The starting design is a nanobody of 118 residues that lies across a largely helical surface of its target, a MazG nucleotide pyrophosphohydrolase family protein from Bacillota. Its CDR loops meet the helices, while its framework runs alongside a target loop.

Target sequence: MSLNNFRDEAGEFLKLIAAKNDMSDTLKINMLEEEFNILKEVMDNPDKLKHQIYDMLFILFEIASDHQFDLDSEWNEGRKRKEAKYISTCKE

Starting design: QVQLQESGGGLVQPGGSLRLSCAASGFTSDKGMMSWVRQAPGEGREWVSSILLRSGDTYYADSVKGRFTIARDNVKNTLYLLMDSLKSDDTAVYYCARYTPGPEGVSWGQGTQVTVSS

Predicted structure:
């Protein structure tokens, strides 16, 4: 599955709340902050850490879905920039 | 299992006020938020207001900001929506919802009807 597929899956859960959704990015970012604080509390427990990583990813995908960001393209372009930088460094 | 029961709906004149209640039980954590969502006849669900359970921070749709107040009584585990300056456009079934990030998803009440007569 692609990042855009996970984005769309999370966006379908958001539609369960409201089709006319004008919840702000601030609300979602503040929810993400709460999940990050929990992550810090549980980081020594691998099972709970894994759960918190999933919950944070879910919120990030919800934000991306709300904006309809192309995450697959963003990932690929970012990887190409890193590869070009690494190859350029190695030529010298 | 999360259970949500709304009450307090009814018929009111434009400019009037109502207080909706949502009795909640079965919560296993204080993560996420509780929300009010409304649905007018023939329309999709519209988000109205949310409260984050850990922080208590509140959020409102532009259409209700300044007129509606969301509040929670943590001791009674009850969510409220105080509605002032009601308009005919506020006529809808109002649902209480519990959103938890991750796999638990969303839990819904059965709704309570609010009718603002023109």
């Amino acid at each position: 599955m692609s990042l855009n597929n996970f984005r769309d899956e999370a966006g379908e859960f958001l539609k369960l709340i409201a089709a006319k959704n004008d919840m702000s990015d601030t609300l979602k970012i503040n929810m993400l902050e709460e999940e990050f604080n929990i992550l810090k509390e549980v980081m020594d427990n691998p099972d709970k850490l894994k759960h918190q990583i999933y919950d944070m990813l879910f919120i990030l995908f919800e934000i991306a879905s709300d904006h309809q960001f192309d995450l697959d393209s963003e990932w690929n372009e970012g990887r190409k920039r890193k590869e070009a930088k690494y190859i350029s460094t190695c030529k010298e | 299992q999360v259970q949500l029961q709304e009450s307090g709906g009814g018929l009111v004149q434009p400019g009037g006020s109502l207080r909706l209640s949502c009795a909640a039980s079965g919560f296993t954590s204080d993560k996420g938020m509780m929300s009010w969502v409304r649905q007018a006849p023939g329309e999709g669900r519209e988000w109205v207001s949310s409260i984050l359970l850990r922080s208590g921070d509140t959020y409102y749709a532009d259409s209700v900001k300044g007129r509606f107040t969301i509040a929670r009584d943590n001791v009674k585990n009850t969510l409220y929506l105080l509605m002032d300056s009601l308009k005919s456009d506020d006529t809808a079934v109002y649902y209480c919802a519990r959103y938890t990030p991750g796999p638990e998803g969303v839990s819904w009440g059965q709704g309570t009807q609010v009718t603002v007569s023109s």

Residues are numbered sequentially along each chain, not by an antibody scheme. In CDR1, Lys31 forms salt bridges with target Glu35 and Asp55. In CDR2, Leu52, Arg54, Ser55 and Tyr59 line the target helix that carries Leu27 and Glu41. CDR3 reaches target Ile17 and Met31, and framework residues Arg45 and Trp47 pair their backbone with the target loop around Lys20. All structures and outcomes here are computed rather than measured, so real binding may differ. Each variant is built on the best design so far, the baseline, and compared with it.

Problem: What happens in CDR2 with asparagine in place of Arg54 and isoleucine in place of Tyr59?

Solution: The variant underperforms in silico. Asn54 stays against target Glu34 but loses the arginine's contact with Ile38 and salt bridge to Glu41. Ile59 only grazes target Asn30, where the tyrosine makes a hydrogen bond, and Arg45 loses its backbone pairing with the target loop. Either replacement could be responsible, and the starting design remains the baseline.

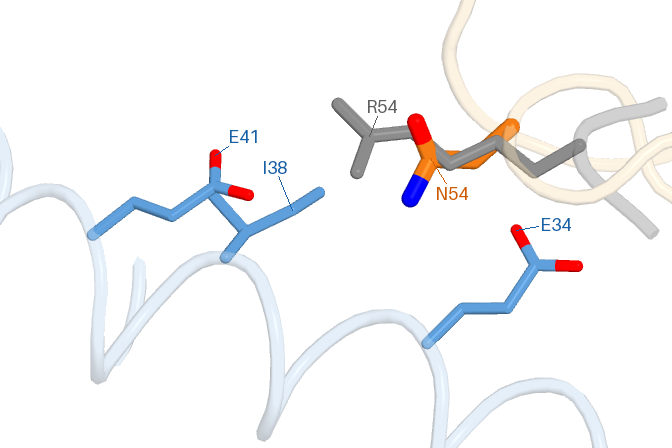
Asparagine in place of Arg54 near target Glu34, Ile38 and Glu41, with the old side chain gray, the new one orange and target residues blue. Each close-up shows one of several predicted models, with close polar atoms joined by dashes; some don't hold up in repeat predictions, and the text doesn't count them.

Problem: What about methionine in place of Arg54, together with glutamine in place of Asp57?

Solution: Predicted stability is about the same, and neither is kept. Met54 still lies against target Glu34 and Ile38, though without the salt bridge, while Gln57 gains a hydrogen bond to target Asn30. Reach may matter more than charge at position 54, unless the new hydrogen bond is masking a loss.

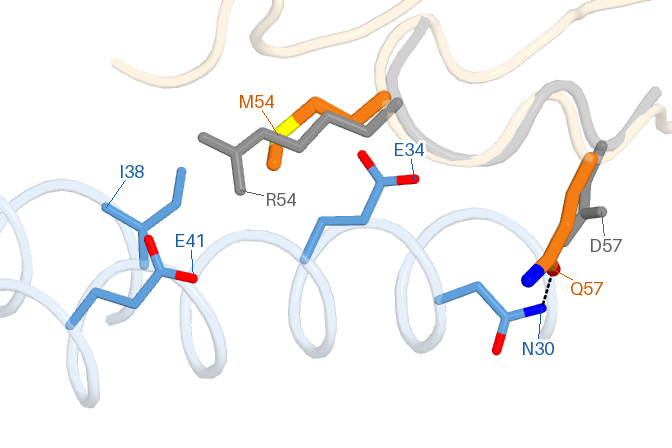
Methionine in place of Arg54 and glutamine in place of Asp57, with target Asn30, Glu34, Ile38 and Glu41.

Problem: How does the complex respond to aspartate in place of Lys31, a charge reversal in CDR1?

Solution: The variant roughly matches the baseline in silico and is set aside. The salt bridges to target Glu35 and Asp55 give way to like charges at close range, although contact with target Ile38 survives. That chemistry would normally carry a cost, so the contacts do not explain the result.

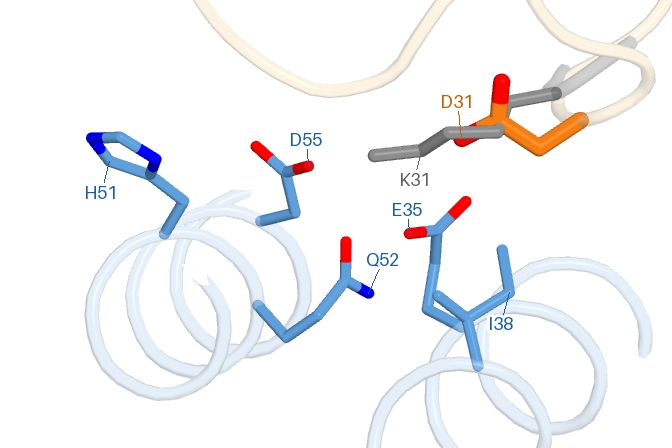
Aspartate in place of Lys31, with target Glu35, Ile38, His51, Gln52 and Asp55.

Problem: What does aspartate in place of Pro103 do in CDR3?

Solution: It makes no clear difference to the prediction, and the baseline stands. Neither residue holds a steady contact with the target, so there is apparently little to lose and nothing gained.

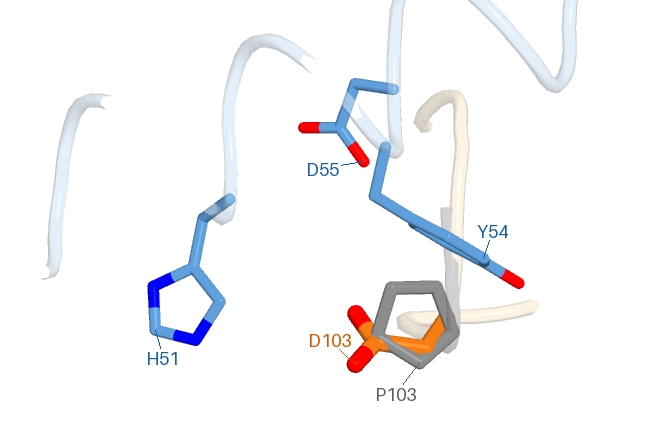
Aspartate in place of Pro103, with target His51, Tyr54 and Asp55.

Problem: One position along, what comes of phenylalanine in place of Glu104?

Solution: This replacement is predicted to stabilize the complex, and it enters the baseline. The glutamate has no lasting partner, whereas Phe104 rests against target Phe13. Neighbouring Pro103 now meets target Phe13 and Phe58 as well. An aromatic ring probably suits this hydrophobic patch better than a carboxylate, which prefers water.

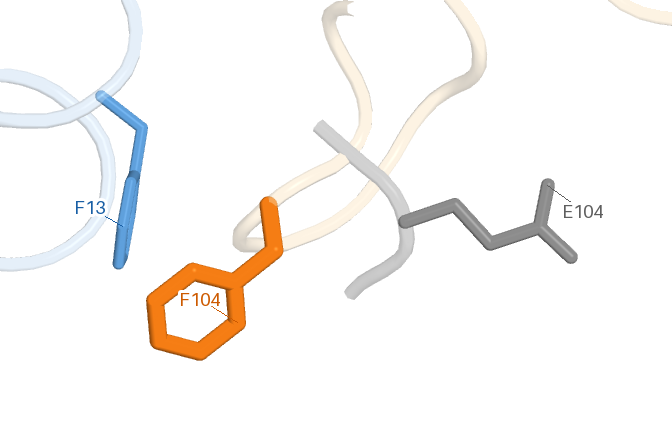
Phenylalanine in place of Glu104 beside target Phe13, with the old binder laid onto the new pose.

Problem: How does serine in place of Lys31 fare?

Solution: It comes out level in silico, and lysine stays. The short serine gives up the salt bridges and the hydrogen bond to target Gln52, and only skims target Ile38. As with aspartate, the lysine's polar contacts seem to contribute less than their appearance suggests.

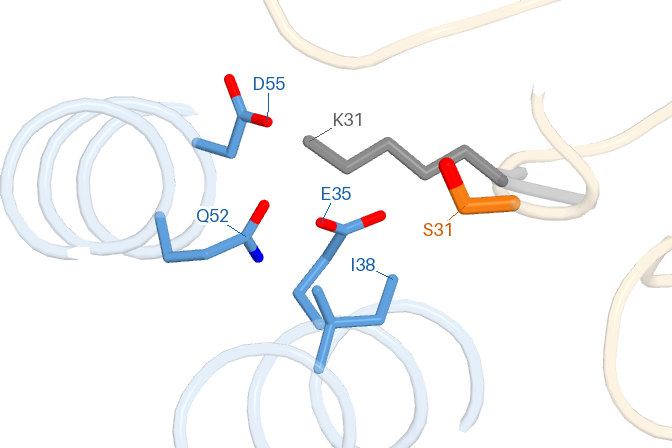
Serine in place of Lys31, with target Glu35, Ile38, Gln52 and Asp55.

Problem: What follows from glycine in place of Tyr59 and phenylalanine in place of Pro103?

Solution: The pair outperforms the baseline in silico, and both are carried forward. Phe103 keeps the proline's contacts with target Phe13 and Phe58 and extends to Glu9 and Ala10. Gly59 surrenders nearly all the tyrosine's contacts, but Asp57 picks up a hydrogen bond to target Asn30. Fuller coverage of the aromatic patch is a plausible cause, though neither replacement is tested alone.

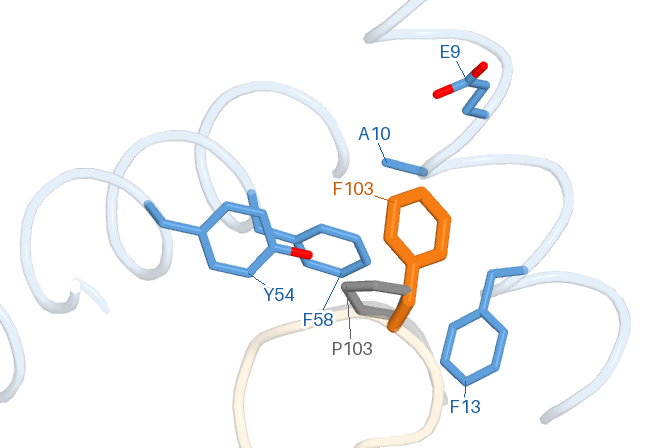
Phenylalanine in place of Pro103, with target Glu9, Ala10, Phe13, Tyr54 and Phe58.

Problem: What is the effect of histidine in place of Ser55 and glutamate in place of Pro101?

Solution: Together they are predicted to destabilize the complex severely, and both are dropped. In the baseline, Ser55 in CDR2 hydrogen-bonds to target Glu34, and Pro101 in CDR3 sits against target Glu35, Asp55 and Ile59. The variant cannot be placed reliably, so its contacts are unknown. Glutamate might be repelled by those acids, or histidine might be too bulky for the serine's site.

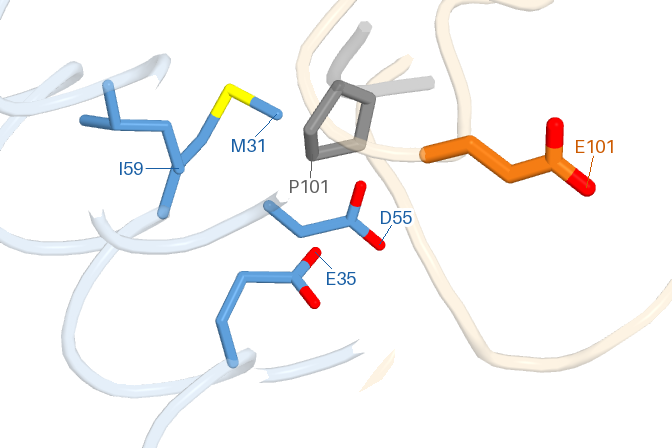
Glutamate in place of Pro101, with target Met31, Glu35, Asp55 and Ile59.

Problem: How do leucine in place of Gly59 and tyrosine in place of Phe103 compare with the baseline?

Solution: They underperform in silico and are not kept. Leu59 adds contact with target Leu27 and Asn30, but Leu52 loses its own hold on that leucine. Tyr103 hydrogen-bonds to target Glu9 and stays on Phe13 and Phe58, while losing Ala10. Crowding in CDR2 or a hydroxyl on a hydrophobic patch could each account for the cost.

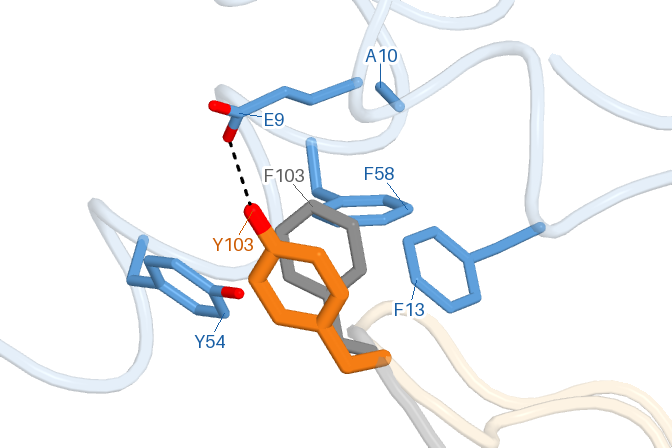
Tyrosine in place of Phe103, with target Glu9, Ala10, Phe13, Tyr54 and Phe58.

Problem: What changes with asparagine in place of Asp30 in CDR1?

Solution: Computed stability hardly moves, so aspartate remains. Neither side chain engages the target steadily, which probably explains why removing the charge matters so little.

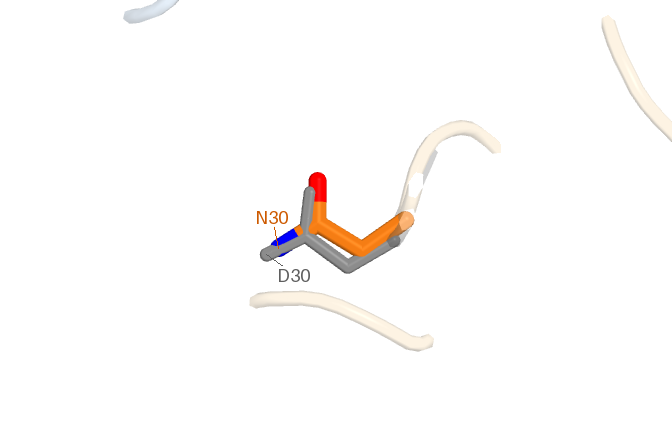
Asparagine in place of Asp30, with no target residue near enough to draw.

Problem: What does isoleucine in place of Val106 bring to CDR3?

Solution: The variant ties with the baseline in silico and is not adopted. Ile106 keeps the contact with target Ile17 and adds Phe13, while Trp47 trades a backbone hydrogen bond to target Lys20 for one to Asn21. Extra hydrophobic contact does not automatically improve a prediction.

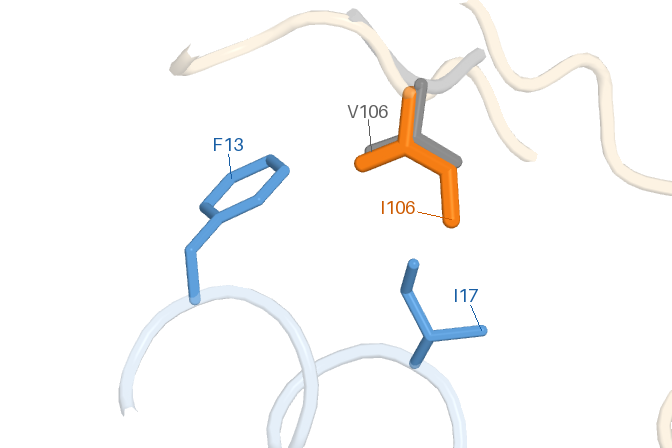
Isoleucine in place of Val106, with target Phe13 and Ile17.

Problem: And isoleucine in place of Gly102, in the same loop?

Solution: The replacement is predicted to destabilize the complex, so glycine stays. Gly102 lies at the edge of target Phe13, Tyr54 and Phe58, whereas Ile102 meets target Asp55. Phe103 loses target Glu9 and Ala10, and Pro101 loses target Glu35. The branched side chain seems to push the loop out of position.

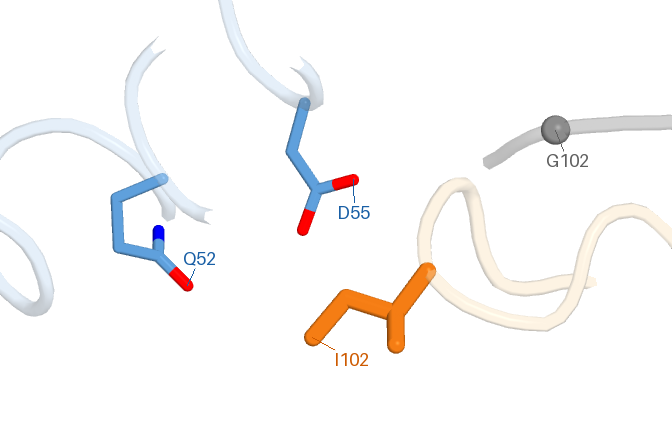
Isoleucine in place of Gly102 near target Gln52 and Asp55, with the old binder laid onto the new pose.

Problem: How does the design fare with leucine in place of Tyr99, near the start of CDR3?

Solution: It outperforms in silico and becomes the baseline. Leu99 keeps the contact with target Ile17 but gives up Met31 and the hydrogen bond to Glu62, and Val106 slips off target Ile17. These losses do not explain the gain, though a smaller hydrophobic residue may let the loop settle more comfortably.

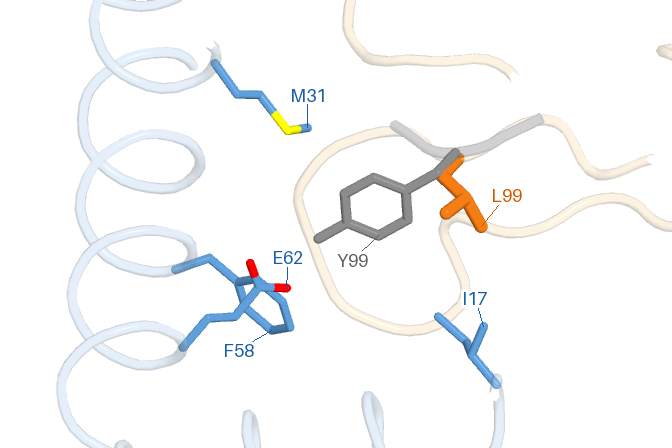
Leucine in place of Tyr99, with target Ile17, Met31, Phe58 and Glu62.

Problem: What happens with histidine in place of Lys31?

Solution: The prediction is essentially unchanged, and lysine is retained. His31 makes hydrogen bonds to target Glu35 and Asp55 instead of salt bridges, and still touches Ile38. With aspartate and serine also tolerated, this position looks permissive.

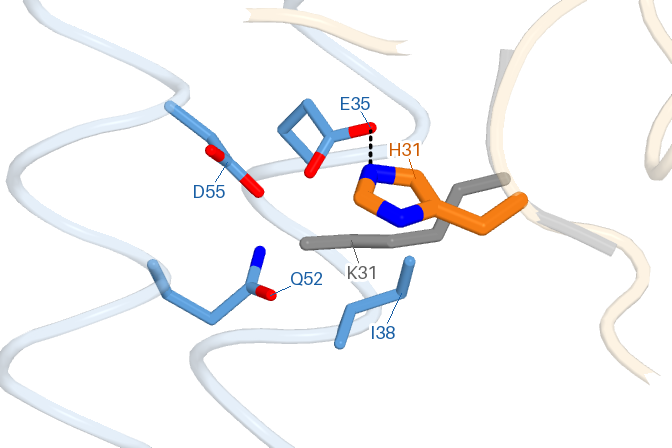
Histidine in place of Lys31, with target Glu35, Ile38, Gln52 and Asp55.

Problem: What does asparagine in place of Arg54 do on its own?

Solution: It underperforms by a wide margin in silico, and arginine stays. Asn54 touches target Glu34 but no longer Ile38 or Glu41. Lys31 also loses its polar contacts, perhaps a sign of a broader shift. Since the earlier methionine variant holds level without the salt bridge, lost reach toward target Ile38 is a likelier cause than lost charge.

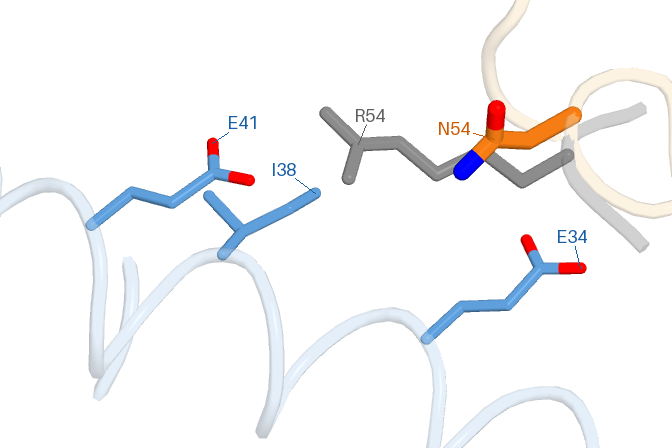
Asparagine in place of Arg54, with target Glu34, Ile38 and Glu41.

Problem: What comes of glutamine in place of Leu99 and asparagine in place of Pro101?

Solution: The combination is predicted to destabilize the complex and is discarded. Gln99 merely brushes target Ile17, the leucine's partner. Asn101 hydrogen-bonds to the backbone of target Asp55 and meets Phe58 and Ile59, but Phe103 loses target Ala10, Phe13 and a backbone hydrogen bond to Tyr54. Polar amides may suit this surface poorly, or the loop may need proline's rigidity.

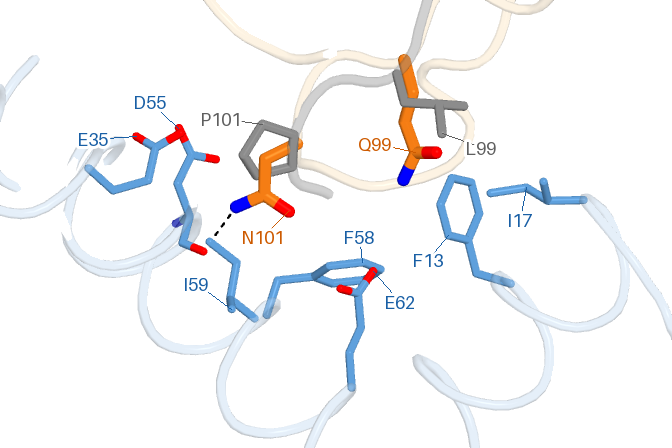
Asparagine in place of Pro101 and glutamine in place of Leu99, with target Phe13, Ile17, Glu35, Asp55, Phe58, Ile59 and Glu62.

Problem: How does CDR3 respond to tyrosine in place of Gly105?

Solution: The variant heavily underperforms in silico, leaving the baseline as it is. Glycine lightly touches target Phe13, while the tyrosine finds no stable partner. In the framework, Arg45 loses hydrogen bonds to target Leu16 and Ala19, and Glu46 loses its salt bridge to target Lys20. Making room for the ring may shift the whole nanobody.

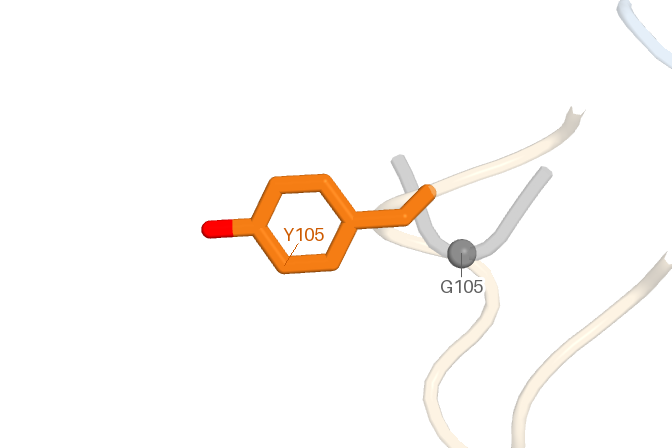
Tyrosine in place of Gly105, with no target residue near enough to draw.

Problem: What about tyrosine in place of Asp57 in CDR2?

Solution: Predicted stability stays about where it is, and aspartate is kept. Tyr57 exchanges the hydrogen bond to target Asn30 for packing against Leu27 and Asn30, and the salt bridge to target Lys20 passes from binder Glu46 to Glu43. These look like even trades.

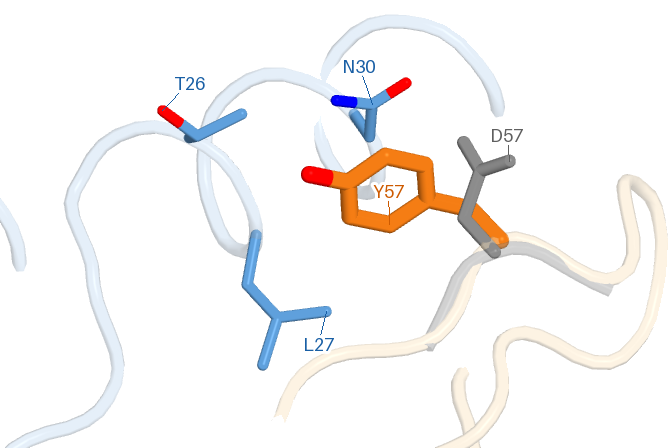
Tyrosine in place of Asp57, with target Thr26, Leu27 and Asn30.

Problem: What is the effect of valine in place of Gly102?

Solution: Valine is predicted to destabilize the complex greatly and is rejected. Like isoleucine, it meets target Asp55, and here Phe103 loses target Glu9, Ala10 and Phe13. Both results suggest that glycine's small size or flexible backbone lets the neighbouring ring reach its patch.

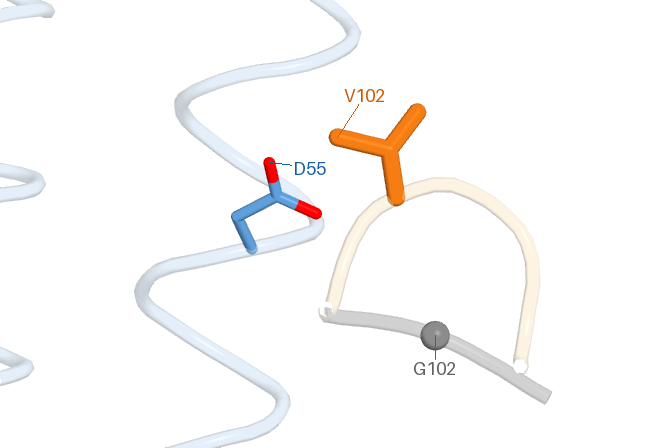
Valine in place of Gly102 beside target Asp55, with the old binder laid onto the new pose.

The best design overall carries glycine in place of Tyr59, leucine in place of Tyr99, and phenylalanine in place of both Pro103 and Glu104. It far outperforms the starting design in silico, and its interface is predicted with confidence.

Final design: QVQLQESGGGLVQPGGSLRLSCAASGFTSDKGMMSWVRQAPGEGREWVSSILLRSGDTGYADSVKGRFTIARDNVKNTLYLLMDSLKSDDTAVYYCARLTPGFFGVSWGQGTQVTVSS

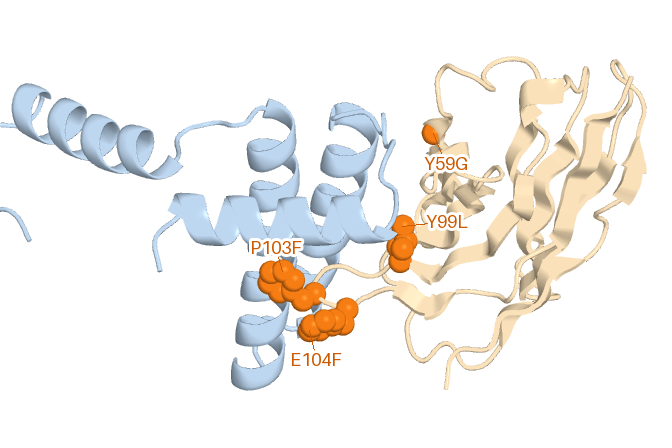
The final complex, with the target pale blue, the binder pale orange and the side chains that differ from the start as orange spheres.

Against this target, the predictions favor a hydrophobic CDR3. Phe103 covers the patch around target Phe13 and Phe58, Leu99 meets target Ile17, and Pro101 sits against target Glu35, Asp55 and Ile59. Phenylalanine is also preferred to glutamate at position 104, although it is not among the final design's steady contacts. In CDR2, they favor a long side chain at position 54 that reaches target Ile38, alongside hydrophobic Leu52 and the small hydrogen-bonding Ser55. Framework residues Arg45 to Trp47 hold the target loop in the model, though no variant tests them.

Binder positions 30, 31 and 57 tolerate the replacements tried, even where salt bridges disappear. The predictions disfavor shortening Arg54 to asparagine and putting larger side chains at Gly102 or Gly105. Polar replacements at positions 99 and 101 also look risky, as does histidine at 55, though that evidence comes only from paired replacements.